# Nanobody substitutions against a bacterial quinol monooxygenase

The target is a bacterial quinol monooxygenase: MKKETIFNLAILEAKAGQQDQLRDALRALVPFTRQEAGCLDYTLFELADKPGTFYMRESFRDQAALDAHFRMPYFKAFEKRFDELLARPLQLVGLKEVP

The starting nanobody, numbered sequentially rather than by an antibody scheme: EVQLVESGGGLVQPGGSLRLSCAASGRTLSSFSMAWYRQAPGKGRELVAGINQSGRAVYADSVKGRFTISRDNAKNTLYLQMNSLRPEDTAVYYCAANEFYLTSRGGYSPGYMAYWGQGTLVTVSS

Co-folded model of the target and the binder:
């Protein structure tokens, strides 16, 4: 069975006054996520002209790997803070690689 | 471009069951929150059920315990299993998707949905 690599761009915008808290929460995810067997890329960026808005560039070996990421305790703990930290729902933009 | 096509609608007796399918093409569903909406004659569209990228599901109070939303990413298909159907479930059912990771019913506003199917009619009649 062929596995299709999953490429996503996650876009997160902090509520006013929560920019530092969101940055810290996202930074904390990176080392744990990068240790997941199915994670191929997990790189955090902050927009240069919009402090408090972040892009997470992500890729996972296949859908099962992404599903496993969503089940991790550290992701679920972060998810519980979305109402506290985010100005709007997390956007998860699907990408296709252009060879 | 994403295209959504619903199927499985029809005429059914009260108490009966139907399973709706929504086949997607153009992109895999892995980055989408997906939902079923319905619209009865003369009314606006209302959320029936939603399921996000992690498999977390939400339901309108009127369908809890009777309907089950699910997704099969390998088949690129969203489902709605409808049991114990009632005449008030009669409506056109629409499949919709967006790229937001939604965690509550309130986040499934129709205005946030980027892609819509054409709808499939469900009639529950005694």
């Amino acid at each position: 069975m062929k596995k299709e690599t999953i490429f996503n761009l996650a876009i997160l915008e902090a509520k006013a006054g929560q920019q530092d808290q969101l940055r810290d929460a996202l930074r904390a995810l990176v080392p744990f996520t990068r240790q997941e067997a199915g994670c191929l890329d997990y790189t955090l960026f902050e927009l240069a002209d919009k402090p408090g808005t972040f892009y997470m560039r992500e890729s996972f070996r296949d859908q099962a790997a992404l599903d496993a990421h969503f089940r991790m305790p550290y992701f679920k703990a972060f998810e519980k803070r979305f109402d506290e930290l985010l100005a709007r729902p997390l956007q998860l933009v699907g990408l296709k690689e252009v060879p | 471009e994403v295209q959504l096509v619903e199927s499985g609608g029809g005429l059914v007796q009260p108490g009966g069951s139907l399973r709706l399918s929504c086949a997607a093409s153009g992109r895999t569903l892995s980055s989408f929150s997906m939902a079923w909406y319905r619209q009865a004659p003369g009314k606006g569209r209302e959320l029936v059920a939603g399921i996000n990228q992690s498999g977390r599901a939400v339901y309108a109070d009127s369908v809890k315990g009777r309907f089950t939303i699910s997704r099969d990413n390998a088949k690129n298909t969203l489902y709605l299993q409808m049991n114990s159907l009632r005449p008030e479930d009669t409506a056109v059912y629409y499949c919709a998707a967006n790229e937001f990771y939604l965690t509550s019913r309130g986040g499934y506003s129709p205005g946030y949905m980027a892609y819509w199917g054409q709808g499939t009619l469900v009639t529950v009649s005694s």

All structures and binding outcomes here are computed predictions, not measurements.

## S31E+R56N+E99W

Consider S31E+R56N+E99W: relative to the starting sequence, our first working design, predicted affinity is greatly lowered. Beforehand, binder R56 forms a salt bridge with target E79, and binder E99 pairs backbones with target L92. The variant has no reliable pose, so lost charge pairing and tryptophan's bulk are only possible causes.

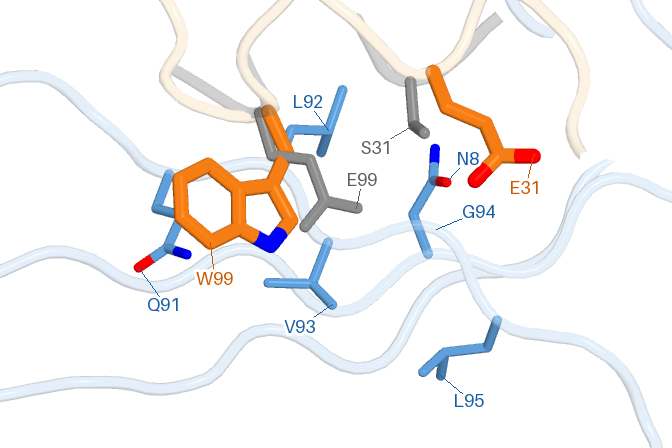
E99W and S31E on the earlier pose near target N8 and Q91 to L95, with old side chains gray, new ones orange and target residues blue. Throughout, dashed lines are the polar contacts of just the one model drawn; the text goes by what most predictions agree on, which may be fewer bonds.

## E99L+Y101F

For this binder, E99L+Y101F severely hinders predicted binding. In the working design, Y101 sits against target F70, F75, E79, F82 and L90, a largely hydrophobic patch. Both substitutions remove polar groups, but with no dependable structure for the variant, their effects cannot be separated.

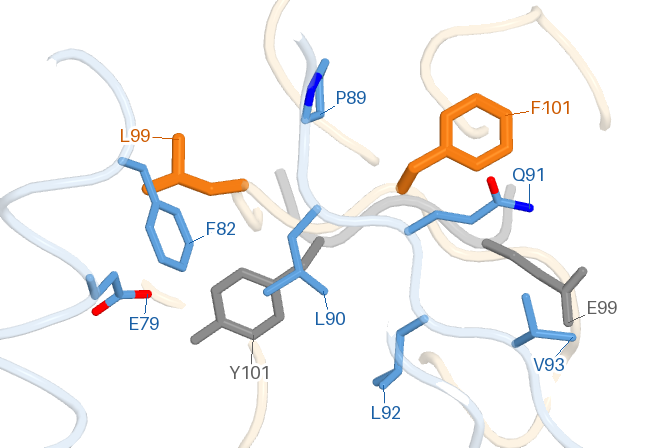
Y101F and E99L near target E79, F82 and P89 to V93.

## F32L+L102A+T103V

Given F32L+L102A+T103V, we expect diminished binding. Shortening binder L102 removes its contact with target P89, and binder E99 loses a hydrogen bond to the target's G94 backbone. Binder V103 adds contact with target F82, apparently without compensating, while position 32 makes no lasting contact either way.

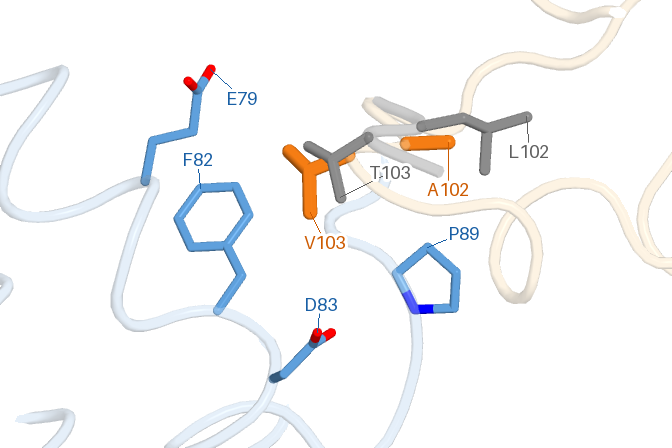
T103V and L102A near target E79, F82, D83 and P89.

## Q53Y+L102K

Relative to the working design, Q53Y+L102K greatly weakens the modelled association. Binder Q53 normally rests on target F70 and L92, and binder L102 on target P89. The variant cannot be placed reliably; tyrosine may crowd the first site, or lysine's charge may suit the second poorly.

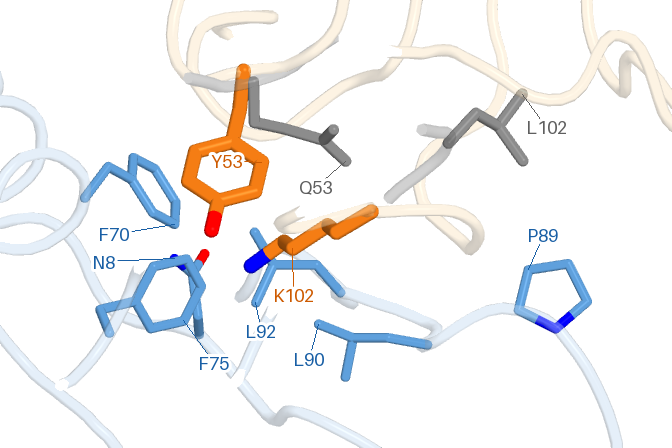
Q53Y and L102K on the earlier pose near target F70, P89 and L92.

## S54D

With S54D, predicted affinity is sharply lowered. Binder S54 lies against target F70, and the aspartate variant has no convincing pose. A carboxylate is costly to strip of water, which may make it a poor neighbour for that ring.

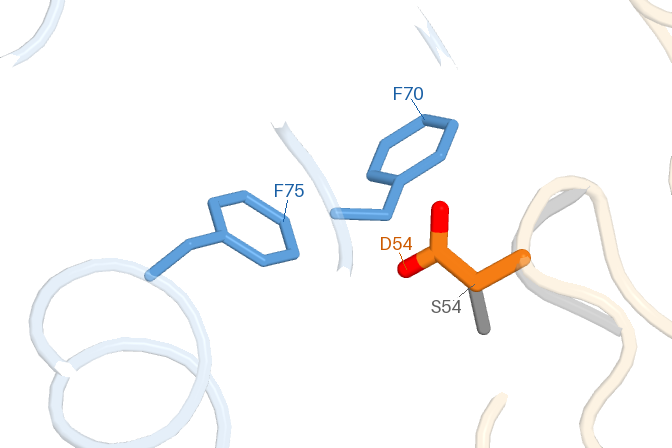
S54D on the earlier pose near target F70 and F75.

## F100Y

F100Y is predicted to be roughly binding-neutral. Either ring lies against target P89 and Q91, so the added hydroxyl seems to offer little. The working design keeps F100.

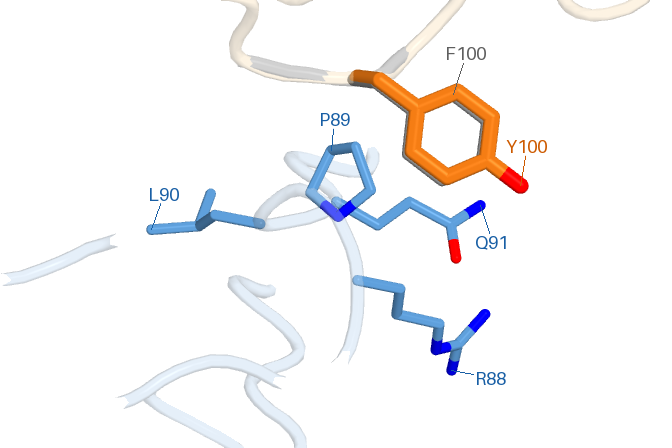
F100Y beside target R88 to Q91.

## A57T

Given A57T, binding is expected to improve. Neither residue at this CDR2 position holds a contact with the target, and binder N73 loses its contact with target Q63, so the contacts do not explain the gain. A57T joins the working design.

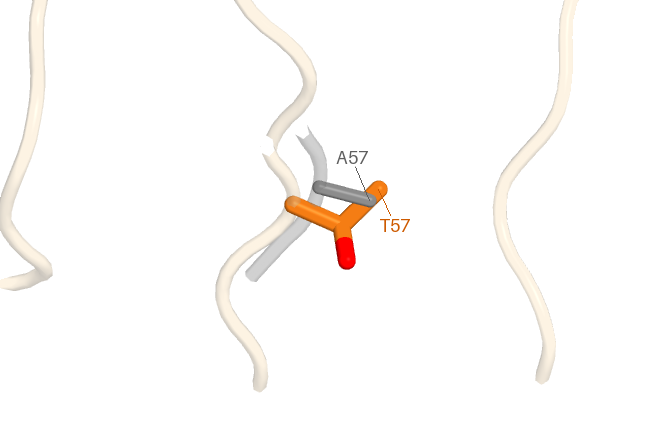
A57T, with no target residue close enough to draw.

## Y101F+G111E

Y101F+G111E strengthens the modelled association, and both are carried forward. Binder F101 keeps tyrosine's packing and its backbone pairing with target L90, but gives up a hydrogen bond to target E79. Binder N52 and S54 now bond to that glutamate, and binder S30 to target D67.

Removing the hydroxyl may free E79 for CDR2. However, binder E111 could contribute despite having no stable contact, and Y101F fares badly alongside E99L, so neither substitution earns sole credit.

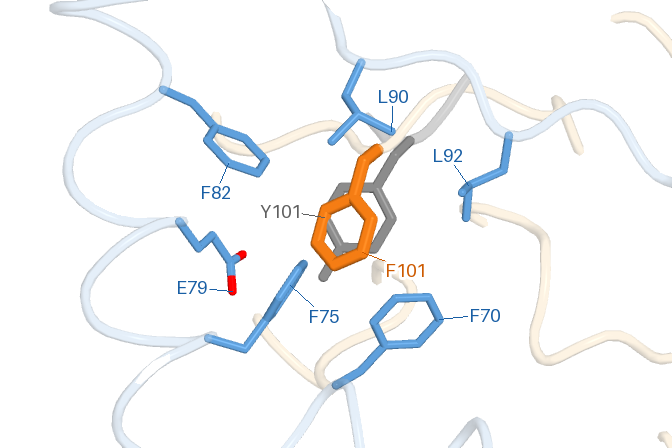
Y101F among target F70, F75, E79, F82 and L90.

## Q53N+T103V

Consider Q53N+T103V: predicted affinity falls steeply. The shorter binder N53 still touches target F70 but no longer reaches L92, and binder S30 loses its bond to target D67. Binder V103 keeps threonine's contacts with target E79 and F82, which points tentatively to position 53.

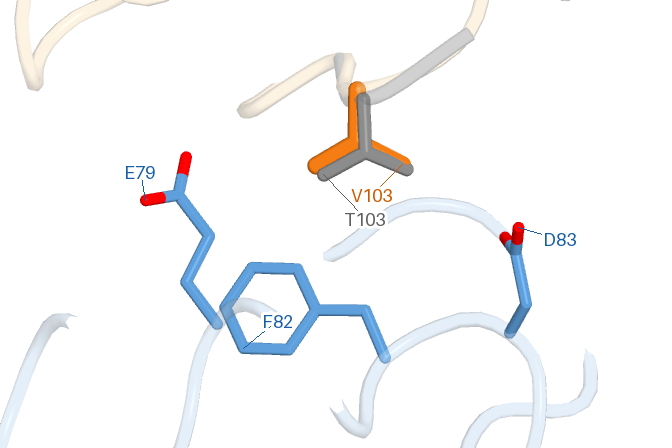
T103V near target E79, F82 and D83.

## T28S+A114Q

For this binder, T28S+A114Q makes little difference to predicted binding. Binder position 28 trades packing against target Q63 for a hydrogen bond to it, plausibly an even exchange, and position 114 has no persistent contact. Neither substitution is kept.

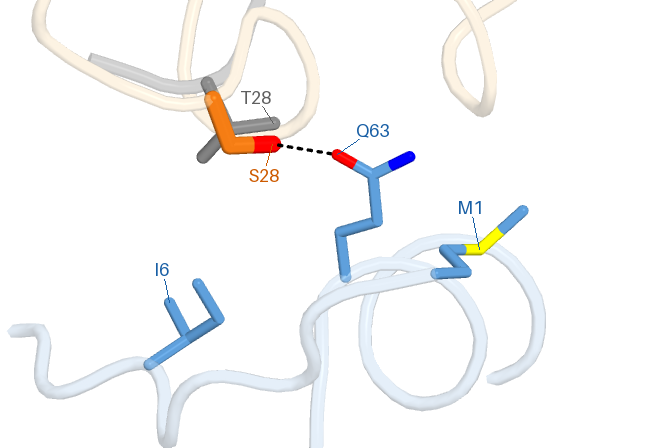
T28S near target M1, I6 and Q63.

## N52Q

Given N52Q, we expect greatly diminished binding. Binder N52 hydrogen-bonds to target E79, whereas the variant has no trustworthy pose. Glutamine offers the same amide one carbon farther out, suggesting that reach matters here as well as chemistry.

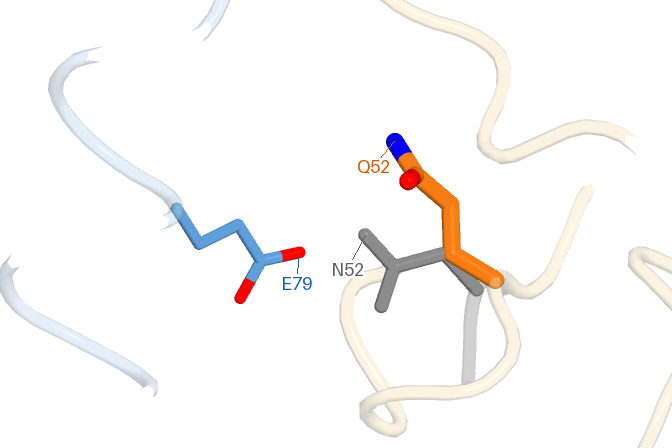
N52Q beside target E79.

## E99V

Relative to the working design, E99V greatly weakens the computed association. Binder V99 retains the backbone bond to target L92 and adds contact with Q91, while binder N73 stops packing against target D67. These modest changes do not explain so large a loss.

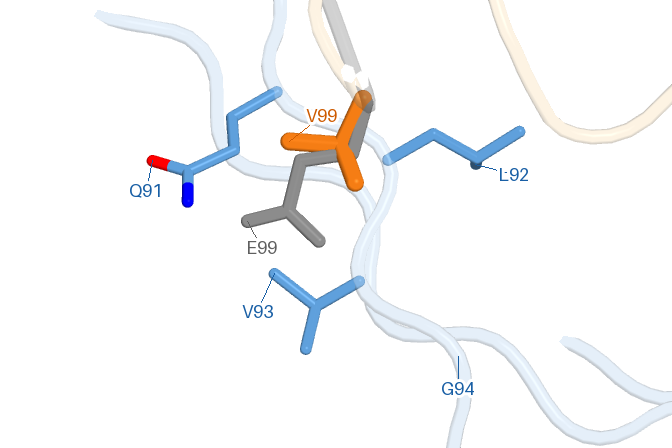
E99V along target Q91 to G94.

## S54E

With S54E, predicted affinity is much lower. Binder E54 gains a salt bridge with target K76 but brings its negative charge close to target E79. Binder N52 loses its hydrogen bond to E79, and binder S30 and N73 lose theirs to target D67. Repulsion and lost bonds probably outweigh the new ion pair.

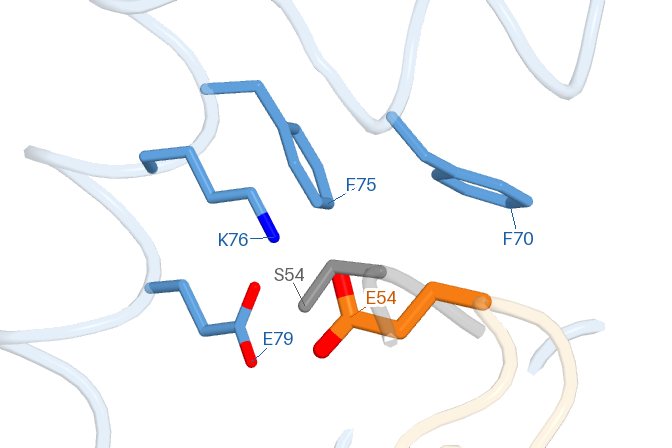
S54E near target F70, F75, K76 and E79.

## R27Y+S54R+R56L

R27Y+S54R+R56L strongly hinders predicted binding. Binder Y27 bonds to the target's G94 backbone, binder R54 forms a salt bridge with target E79, and position 56 still only grazes that glutamate. Yet binder S30 and N73 again lose their bonds to target D67, so attractive new contacts may come at the expense of the wider fit.

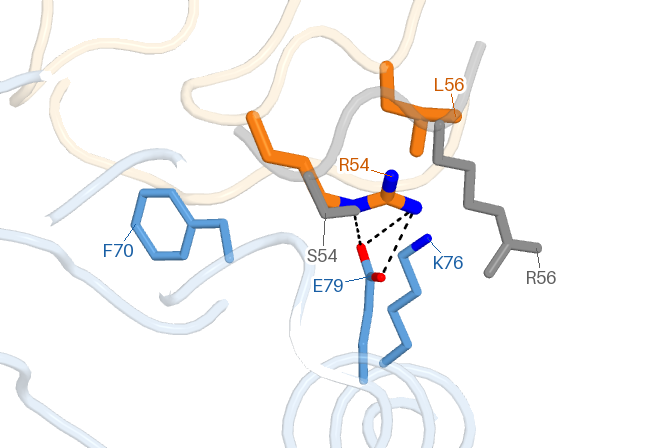
S54R and R56L near target F70, K76 and E79.

## R27L+N52L+E99D

Given R27L+N52L+E99D, expected binding is far poorer, and no reliable pose emerges. Leucine cannot reproduce binder N52's side-chain bond to target E79, and aspartate shortens position 99. Binder R27 only brushes the target beforehand, but any of the three could contribute.

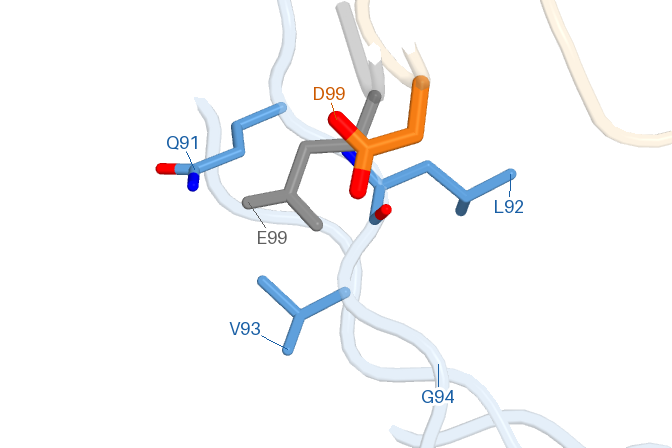
E99D along target Q91 to G94.

## S30W

S30W weakens the modelled association. Binder W30 spreads over target I6, Q63 and L66, but serine's hydrogen bond to target D67 disappears, as does binder N73's packing there. The added surface apparently does not repay those losses.

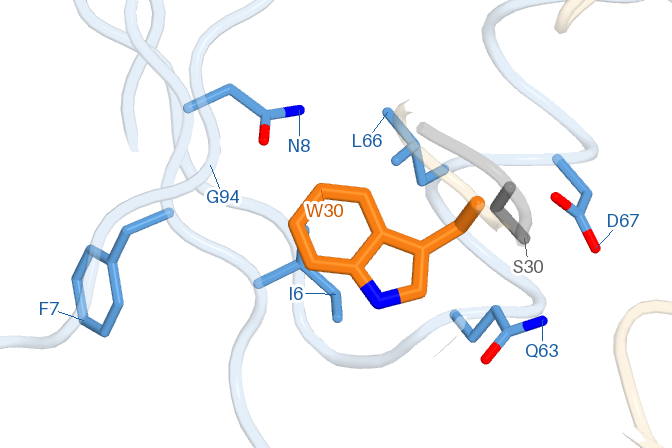
S30W near target I6, Q63, L66 and D67.

## S31H+N98S+G106R

Consider S31H+N98S+G106R: predicted affinity is raised, and all three enter the working design. Where binder S31 only skims the surface, H31 hydrogen-bonds to target N8 and the backbone of L92 and G94, and lies against L92 and V93. Binder Y112 also gains contact with target P89.

Histidine's flat ring and polar nitrogens seem well suited to these strands. Binder S98 and R106 make no sustained contact, but could help by shaping CDR3.

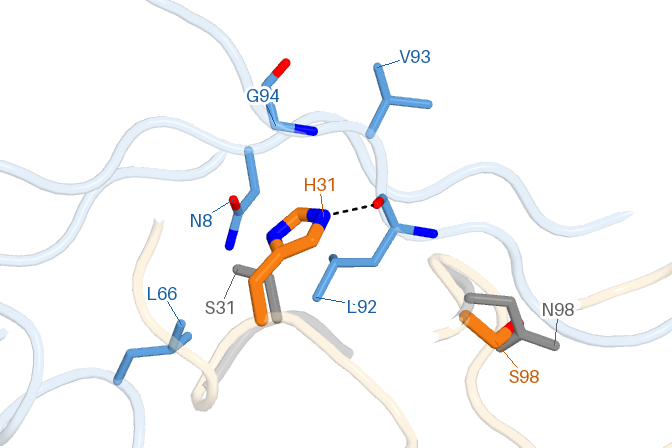
S31H and N98S near target N8, L66 and L92 to G94.

## H31S+E99L

For this binder, H31S+E99L hinders predicted binding. Binder S31 bonds to target Q63 in place of histidine's strand contacts, while binder L99 preserves the backbone pairing with target L92. This fits a useful role for H31, although replacing E99 may also cost something.

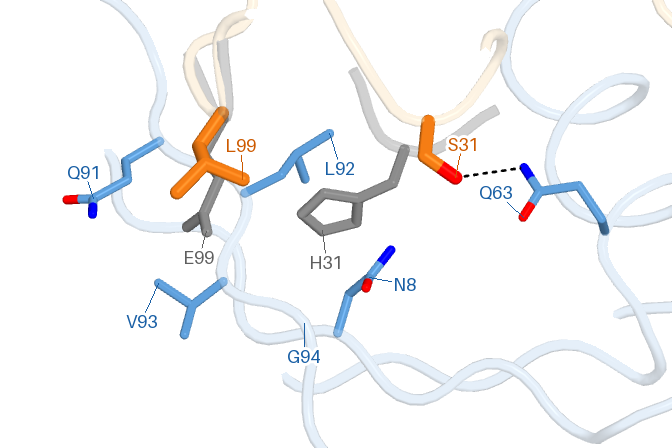
H31S and E99L near target N8, Q63 and Q91 to G94.

## S54H+F100V+T103R

Given S54H+F100V+T103R, we expect much weaker binding, and the variant's placement is uncertain. Larger residues replace binder S54 and T103, both next to target E79, while valine removes the ring lying on target P89 and Q91. Crowding and lost packing are both plausible.

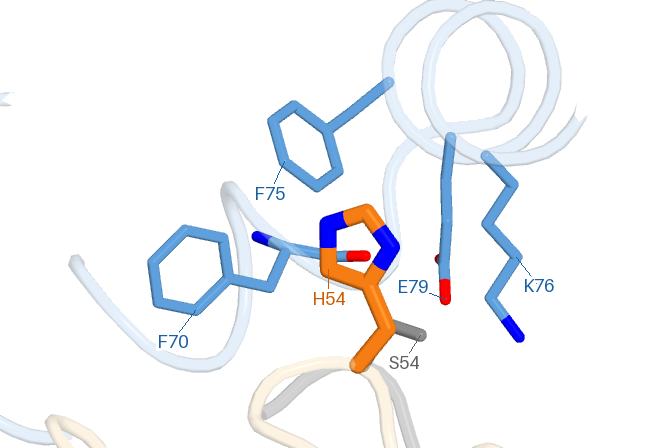
S54H on the earlier pose near target F70, F75, K76 and E79.

## What this target wants from a binder

The best design carries S31H+A57T+N98S+Y101F+G106R+G111E and is predicted to bind far better than the start, with a confidently modelled interface.

Its sequence: EVQLVESGGGLVQPGGSLRLSCAASGRTLSHFSMAWYRQAPGKGRELVAGINQSGRTVYADSVKGRFTISRDNAKNTLYLQMNSLRPEDTAVYYCAASEFFLTSRRGYSPEYMAYWGQGTLVTVSS

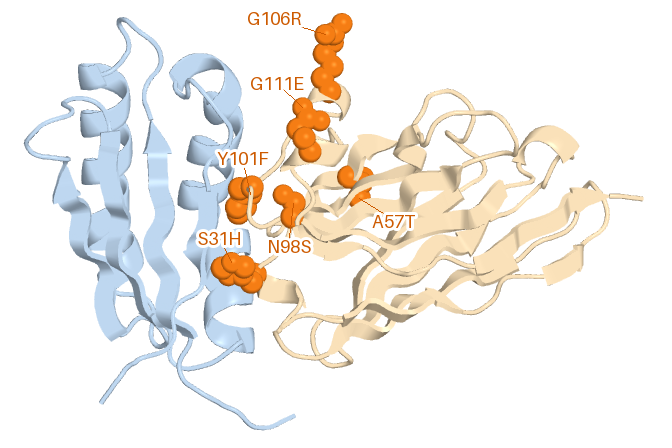
The final complex, with the target pale blue, the binder pale orange and side chains that differ from the start as orange spheres.

The predictions favor a CDR3 whose backbone pairs with target L92 and L90 through binder positions 99 and 101. They favor phenylalanine at 101 against target F70, F75 and F82, and either phenylalanine or tyrosine at 100, joining binder L102 and Y112 around target P89. Binder T103 rests on target E79 and F82. Glutamate is preferred at 99, though the contacts leave the reason unclear.

Around this core, they favor well-sized polar side chains: binder H31 against target N8 and the L92 to G94 strand, binder N52 and S54 bonding to target E79, binder Q53 on target F70, and binder S30 and N73 bonding to target D67.

They disfavor charge or bulk at binder position 54, a longer amide at 52 and tryptophan at 30. A new salt bridge or a broader contact is not enough in these models when the surrounding hydrogen bonds are lost.